Client: What are the two sequences?

Consultant: The target is the acyl-CoA thioesterase-like N-terminal HotDog domain-containing protein from Pseudomonadota, possibly just one domain of it: MKPHRKLSPLNDMIPYAELVGLSLFEDDLGLVTILKENADNIGNEIIGAVHGGVVAGLMEHAASFHLLDQLGEDAPAPKIINISVDYLRPALHQDTYARAEVVKQGKRVANLRVTAWQKDEKRLVATAHAHFLIA

The starting design is a 92-residue minibinder: DARSGRARPILVIHRKGGGLRFTAMPPESDRDARLLLRIAVFLVRGSDSPRAREFLERIRTLVAQLPGASEAEKARLYRQIQANFREAVKAL

Here is the predicted structure of the unmutated complex.
């Protein structure tokens, strides 16, 4: 194994078991990151609800993918500086979706807002603000 | 309907052993293809694999052919982009 190799922004931040079933989709409004409901990894270990750390991981990845889509292919890979998550409702045992948008983009730092929902995008389970190093 | 007709997978992330595996779905648009390229660039730049870099350059060349391509040509290019993405990830 190479000492300093990284495969993706996903490798360093989220417990490996909690990433099973993460997918990237596109709908009419743009990119959506989806965490599929997965009884093997979540339901039995997180009684009645998706673990908050898993929701935060989903939202960080949604922001990362959004920046990869927005920034040019020659731009450095964005690096997370921080993410602050407000949990609004319990995330139930079902698919969870997240969407990111850029709120402010400076030369070196981008500020993103992330929303997460399950059944209805108007009924959020969480929101977040994240800062990424982009230069 | 955004969820039933247009909410479709672009990339699926799986666990395999001690790391993550990235599986690309066939692109359905030029935007899908360009996003896969950007993800491939990110993954390969963190790697010392000359084979992965070769597949990345093939993806780059294929994406460059999309502007002006016919619908039939794009369908072929999308499949080739997907195949080279798979090989780039395998070579990491």
């Amino acid at each position: 194994m190479k000492p300093h190799r990284k495969l993706s922004p996903l490798n360093d931040m989220i417990p490996y078991a909690e990433l099973v079933g993460l997918s990237l989709f596109e709908d009419d409004l743009g990119l959506v990151t989806i965490l599929k409901e997965n009884a093997d990894n979540i339901g039995n270990e997180i009684i009645g609800a998706v673990h908050g750390g898993v929701v935060a991981g989903l939202m960080e990845h949604a922001a990362s993918f959004h920046l990869l889509d927005q920034l040019g292919e020659d731009a450095p890979a964005p690096k997370i500086i921080n993410i602050s998550v407000d949990y609004l409702r319990p995330a139930l045992h079902q698919d969870t979706y997240a969407r990111a948008e850029v709120v402010k983009q400076g030369k070196r730092v981008a500020n993103l807002r992330v929303t997460a929902w399950q059944k209805d995008e108007k009924r959020l389970v969480a929101t977040a603000h994240a800062h990424f190093l982009i230069a | 309907d955004a969820r039933s007709g247009r909410a479709r997978p672009i990339l699926v992330i799986h666990r395999k052993g001690g790391g993550l595996r990235f599986t690309a779905m066939p692109p359905e648009s030029d935007r899908d293809a360009r996003l896969l390229l950007r993800i491939a660039v990110f993954l390969v730049r963190g790697s010392d694999s000359p084979r992965a870099r070769e597949f990345l350059e093939r993806i780059r060349t294929l994406v460059a052919q999309l502007p002006g391509a016919s619908e039939a040509e794009k369908a072929r290019l999308y499949r080739q982009i997907q195949a080279n993405f798979r090989e780039a990830v395998k070579a990491l």

Client: What is the site like?

Consultant: It includes a target strand running through Leu22, Leu24 and Glu26, a helix bearing Phe65, Leu68 and Asp69, and nearby strands and loops. Every structure and outcome here is computed, not measured. Each mutant is compared with the reference, the best design so far, which is initially the starting sequence.

Client: What do A2Q and R3E do?

Consultant: They are predicted to be tolerated, scoring level with the reference, which stays. They add an amide and reverse a charge in the binder's N-terminal loop, but neither design has a reliable placement on the target, so no contact explains the result.

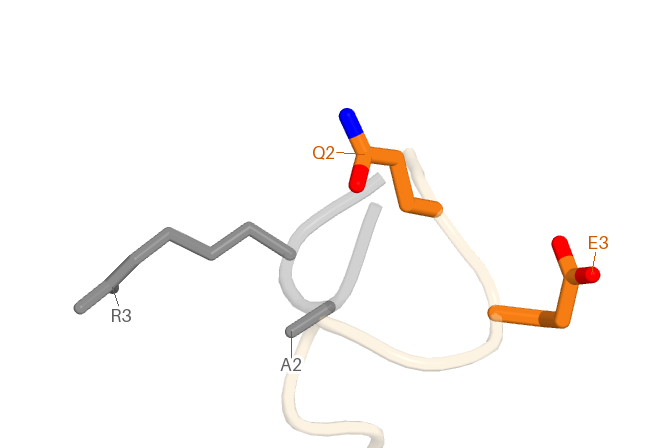
A2Q and R3E, with old side chains gray and new ones orange; target residues, blue in these close-ups, are too distant to appear. In every panel, a dashed line is a polar contact in that particular model; the text goes by what most predictions agree on, which may be fewer bonds.

Client: And L11K with L92A?

Consultant: That mutant scores below the reference and is dropped. It puts a charge on the binder's first strand and trims the last residue. With the placement still uncertain, I cannot assign the loss to either edit.

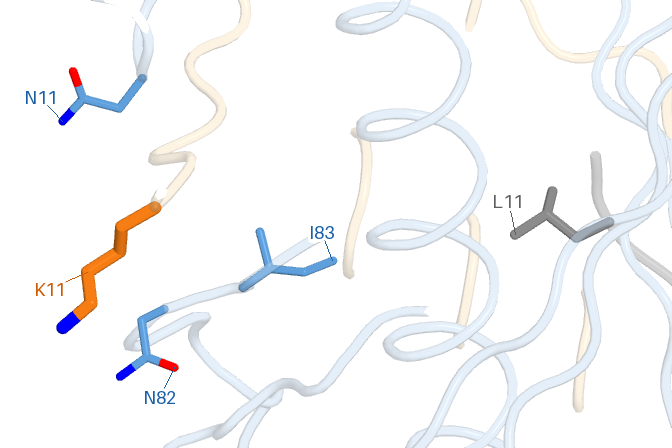
L11K near target Asn11, Asn82 and Ile83, with the old binder overlaid on the new pose.

Client: What about R3F and R6N?

Consultant: The pair is predicted to be tolerated, with no real change, so the reference stands. Removing these positive charges from the binder's loop leaves the binding mode unresolved.

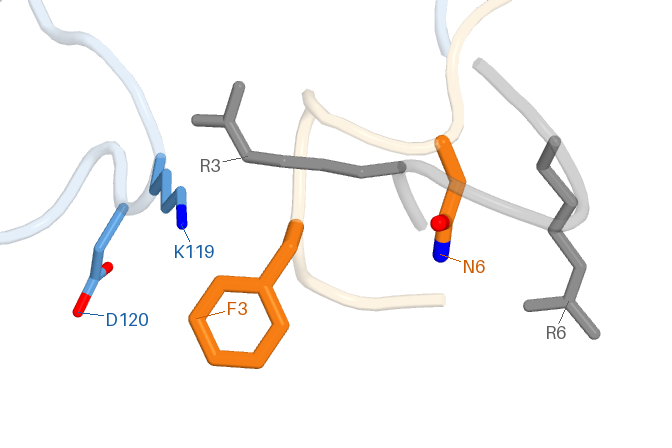
R3F and R6N near target Lys119 and Asp120, with the old binder overlaid on the new pose.

Client: How do F22S and F42L fare?

Consultant: They score below the reference and are set aside. The binder loses aromatic rings from its second strand and first helix, but there is no trustworthy interface to explain the drop.

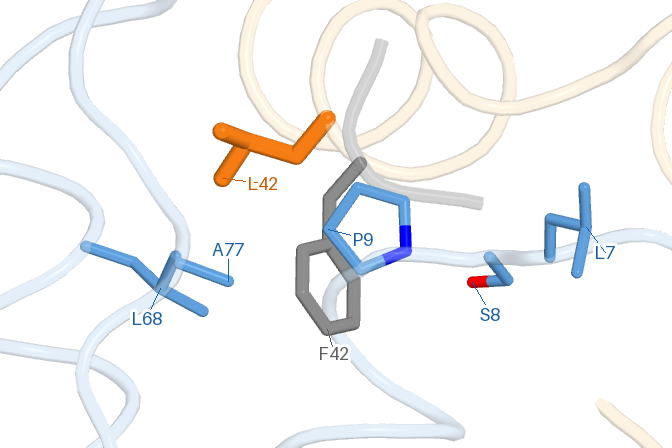
F42L with target Pro9, Leu68 and Ala77.

Client: What happens with P9L and F22W?

Consultant: This mutant scores above the reference and replaces it. A credible complex now appears, with binder Trp22 against target Phe65 and binder Leu9 grazing target Ser23 to Phe25. Replacing proline may help the binder's first strand pair with the target's, while the larger ring may cover more nonpolar surface. Either or both could be responsible.

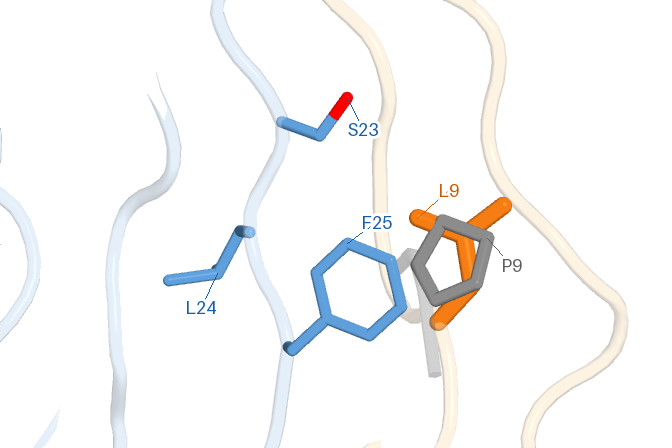
P9L beside target Ser23, Leu24 and Phe25.

Client: And L11M with R31Y?

Consultant: They are predicted to be severely damaging and are not kept. Binder Leu11 makes backbone hydrogen bonds with target Leu24 and rests against it and Phe65. Binder Arg31, on the first helix, forms salt bridges with target Glu26 and Asp69, which neutral tyrosine cannot do. The mutant has no dependable placement.

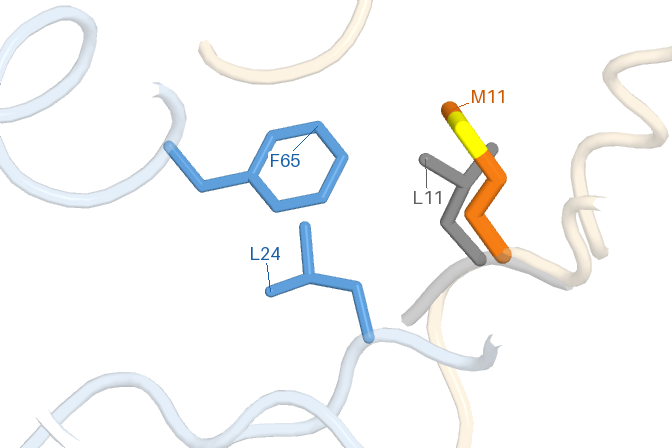
L11M with target Leu24 and Phe65.

Client: What of S4V and R38W?

Consultant: The mutant scores far below the reference, which remains. Binder Ser4 hydrogen-bonds to target Asp28, and binder Arg38 lies along target Leu68 and Glu73 while bonding to the Leu71 backbone. Valine lacks the hydroxyl and tryptophan the flexible reach, which may be why the complex becomes uncertain.

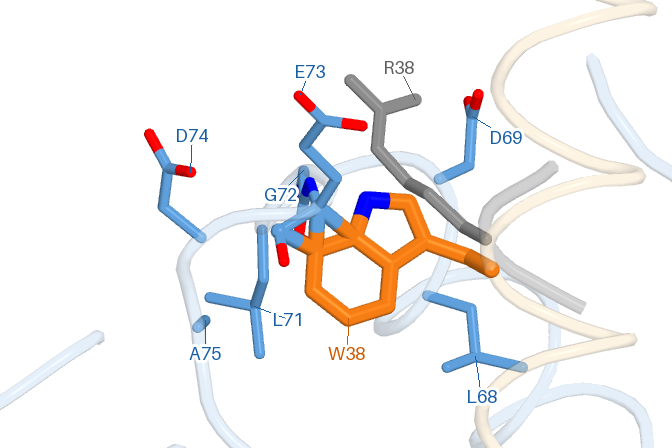
R38W among target Leu68, Leu71 and Glu73.

Client: How about D1L, R8E and L9F?

Consultant: Together they are predicted to be very damaging, and none is retained. Binder Asp1 has no lasting contact and Leu9 only a light one, but Arg8 meets target Glu26 through both backbone pairing and a salt bridge. Glutamate would face a like charge, making R8E my suspect for the loss of a clear binding mode.

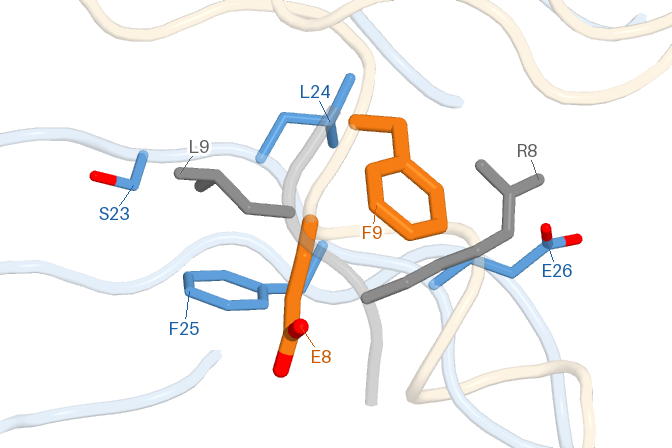
R8E and L9F beside target Ser23 to Glu26, with the mutant overlaid on the earlier pose.

Client: And R8Y with F42I?

Consultant: This pair scores far below the reference and is discarded, with no convincing complex. Tyrosine gives up the binder's salt bridge to target Glu26. Binder Phe42 covers target Leu68, Ala77 and Pro78, a nonpolar patch that shorter isoleucine may not span.

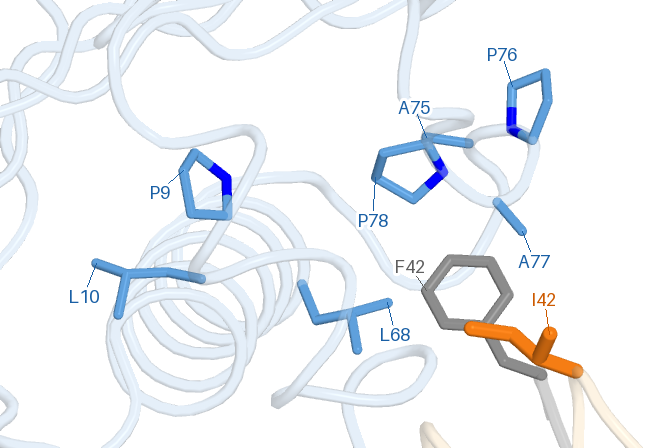
F42I with target Leu68, Ala77 and Pro78.

Client: What do W22L and G46Y give?

Consultant: A score far below the reference, so neither goes forward. Leucine removes the binder ring that lies on target Phe65, while tyrosine adds bulk at a helix position with no steady contact. Either could explain why the mutant cannot be placed reliably.

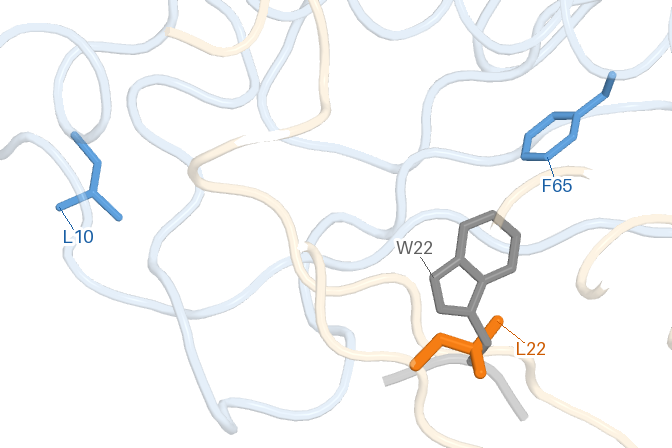
W22L with target Leu10 and Phe65.

Client: What about F55Y and L56A?

Consultant: They are predicted to be advantageous, and this mutant becomes the reference. Both sit in the binder's second helix, without consistent target contact before or after. The binder settles a little differently, so the benefit may be indirect; the contacts do not account for it.

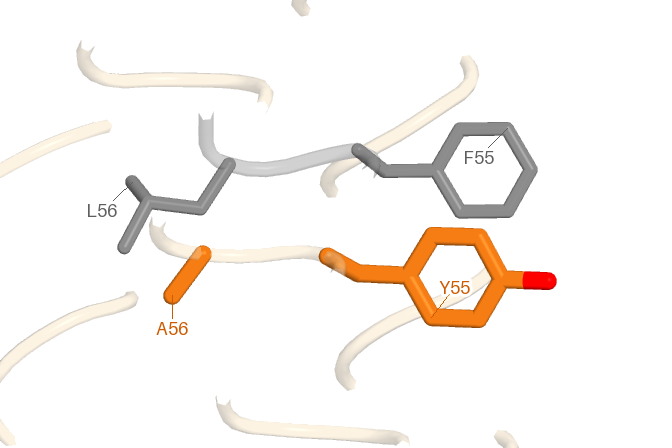
F55Y and L56A, with no target residue near enough to draw.

Client: How do I10V and R15I fare?

Consultant: They score far below the new reference and are left behind. In the binder's first strand, Ile10 pairs with the target Leu24 backbone and touches Leu24 and Phe25, while Arg15 bonds to the target Ala17 backbone. Valine offers less surface and isoleucine has no side-chain donor, perhaps explaining why the placement turns doubtful.

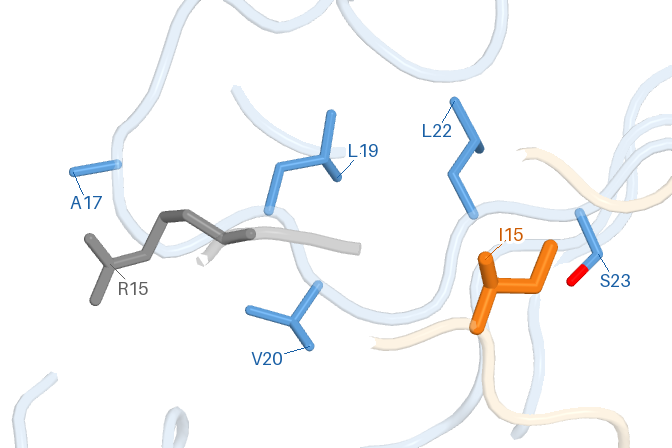
R15I near target Ala17, Leu19 and Val20, with the mutant overlaid on the earlier pose.

Client: And I10R with R38V?

Consultant: The combination is predicted to be strongly damaging, so the reference holds. Binder Arg10 only brushes target Leu24, losing isoleucine's backbone pairing. Binder Val38 touches target Leu68 and Glu73 but loses the bond to Leu71. The binder moves and its Arg8 also unpairs from target Glu26, suggesting that the joined strands come apart.

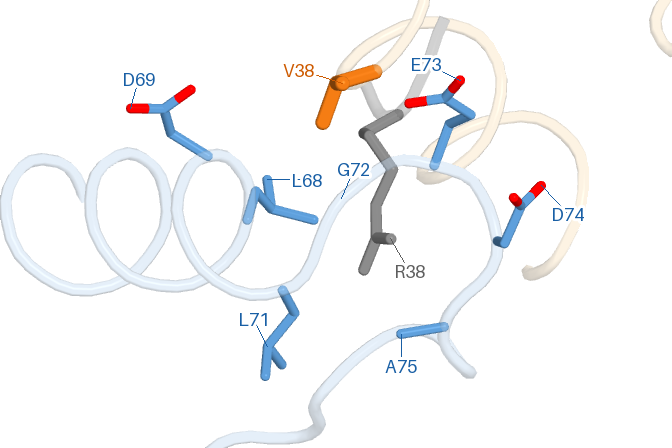
R38V with target Leu68, Leu71 and Glu73.

Client: What happens with L11I and V63R?

Consultant: That mutant scores far below the reference and is rejected. Binder Ile11 touches target Ser23, in place of leucine's contacts with Leu24 and Phe65. Binder Arg63 gains a salt bridge to target Glu73, where valine had no stable contact, but the binder shifts and its Arg8 and Ile13 lose backbone pairing. The new bridge apparently cannot compensate.

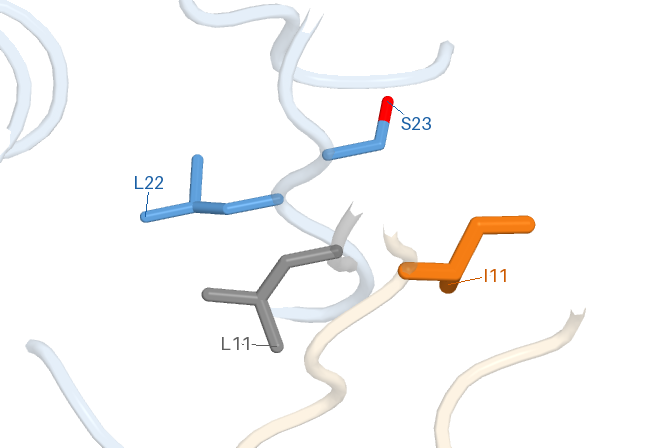
L11I beside target Leu22 and Ser23, with the old binder overlaid on the new pose.

Client: What about R3L, V12T and A88L?

Consultant: These score far above the reference, and all are carried forward. Binder Arg3 touches target Phe25 and Trp117 and forms a salt bridge with Glu121, but sits near positively charged Arg99. Leu3 instead nestles against target Val32, Ile34 and Tyr97. As the binder adjusts, its Ala2 reaches target Tyr97 and bonds to Trp117, and its Ser4 backbone bonds to target Asp27.

Binder Thr12 skims target Leu22 and Ser23 as valine does, and position 88 stays off the interface. R3L is thus the likeliest contributor, though it is not isolated.

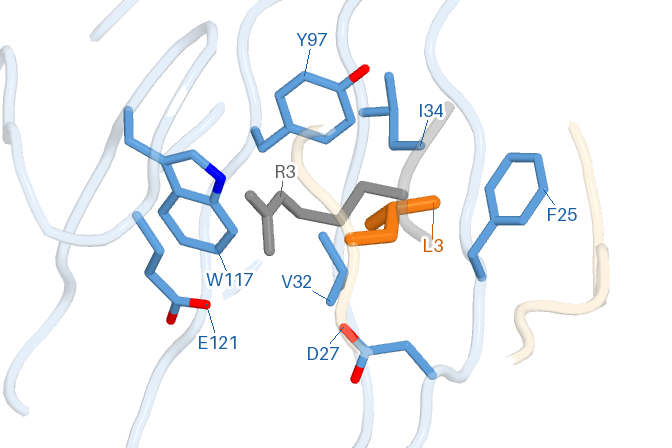
R3L with target Val32, Ile34, Tyr97, Trp117 and Glu121.

Client: And A2P, L20I and L35I?

Consultant: They are predicted to be highly damaging and are not adopted. Binder Pro2 keeps alanine's contacts and adds target Lys119, while Ile20 loses leucine's faint touch on target Leu7 and Tyr16. Binder Ile35 retains target Asp69 but loses Leu68. Binder Leu11 also leaves target Phe65, and Arg45 loses its bond to target Ala77, suggesting a poorer fit along the target helix.

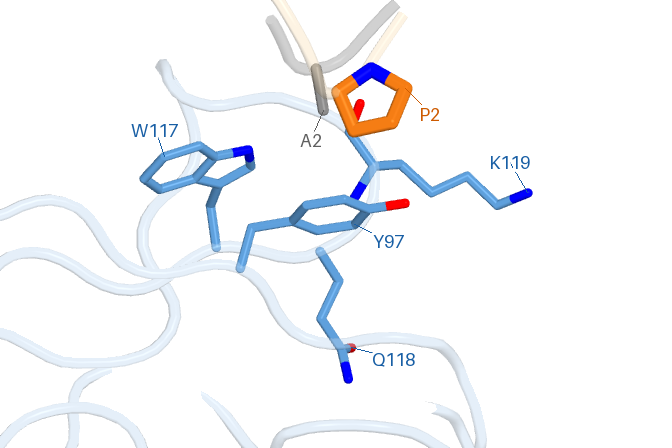
A2P with target Tyr97, Trp117 and Lys119.

Client: What if A2P and L35I come with L3A?

Consultant: The mutant scores far below the reference, which is unchanged. This time no reliable complex forms. Alanine is probably too short to reach target Val32, Ile34 and Tyr97 as leucine does, though the other edits may share responsibility.

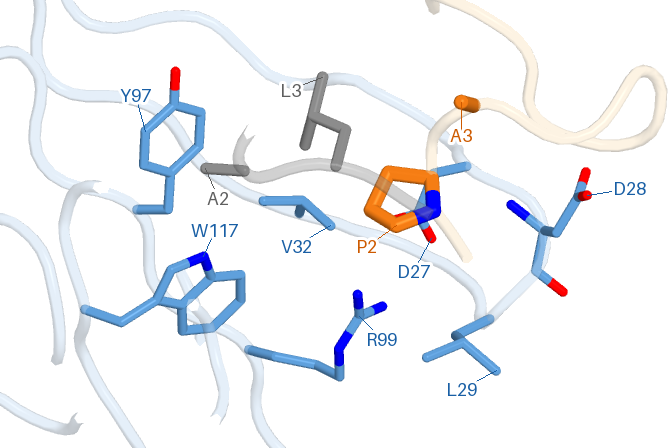
A2P and L3A near target Val32, Tyr97 and Trp117, with the mutant overlaid on the earlier pose.

Client: How do L3R, L11M and L20G fare?

Consultant: They are predicted to be very damaging, so the reference stays. Binder Arg3 returns to target Trp117 and Glu121, close to Arg99, and the neighbouring Ala2 and Ser4 contacts with Tyr97, Trp117 and Asp27 disappear. Binder Gly20 loses only light contacts, and Met11 preserves leucine's. That points toward position 3 here, and hints that R31Y mattered more than L11M earlier.

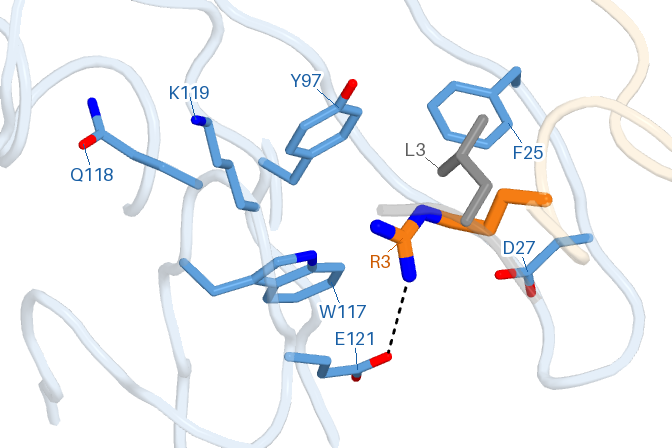
L3R with target Tyr97, Trp117 and Glu121.

Client: And L9Y with R45M?

Consultant: The pair scores far below the reference and is not kept. Binder Tyr9 loses leucine's contact with target Phe25. Binder Met45 cannot make arginine's bond to the target Ala77 backbone, and instead touches target Met13, Tyr16, Ala17 and Leu22 in a different binding mode. That new nonpolar contact does not appear to make up for the losses.

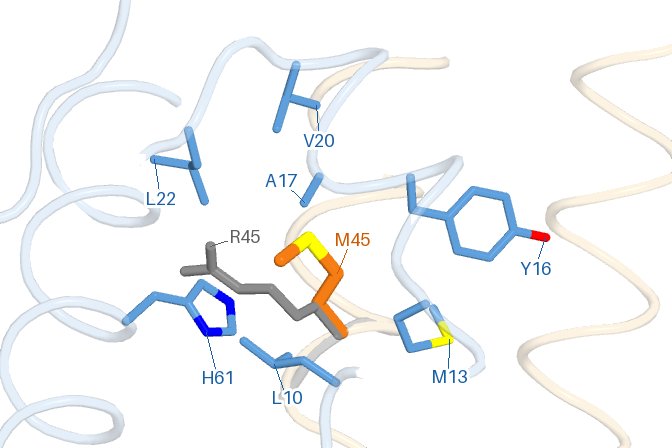
R45M near target Met13, Tyr16, Ala17 and Leu22, with the old binder overlaid on the new pose.

Client: Which design is best overall?

Consultant: The one carrying R3L, P9L, V12T, F22W, F55Y, L56A and A88L. It scores far above the start and has a confidently predicted interface: DALSGRARLILTIHRKGGGLRWTAMPPESDRDARLLLRIAVFLVRGSDSPRAREYAERIRTLVAQLPGASEAEKARLYRQIQANFRELVKAL

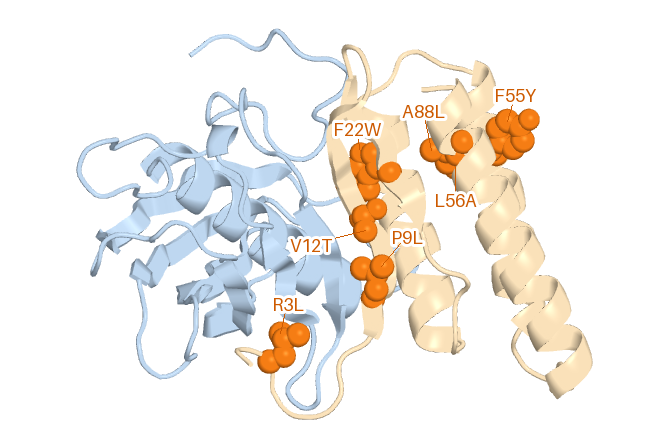
The final complex, with the target pale blue, the binder pale orange and side chains that differ from the start as orange spheres.

Client: So what does this target want from a binder?

Consultant: The predictions favor a binder strand, from Arg8 to Ile13, whose backbone pairs with target Glu26, Leu24 and Leu22, with aliphatic side chains at 9, 10, 11 and 13. They favor nonpolar cover for the target helix: binder Leu11, Ile13, Trp22 and Ile39 on Phe65, and binder Leu35 and Phe42 on Leu68. Leucine at binder position 3 suits the patch of target Val32, Ile34 and Tyr97.

Around that core, they favor binder arginines at 8 and 31 for target Glu26 and Asp69, and at 38 and 45 for the backbone of target Leu71 and Ala77. They disfavor removing those arginines, shrinking the aromatics at 22 and 42, putting arginine at 3 or 10, and swapping leucine for isoleucine at 11 or 35. Since every mutant combines edits, each single-position preference remains an inference.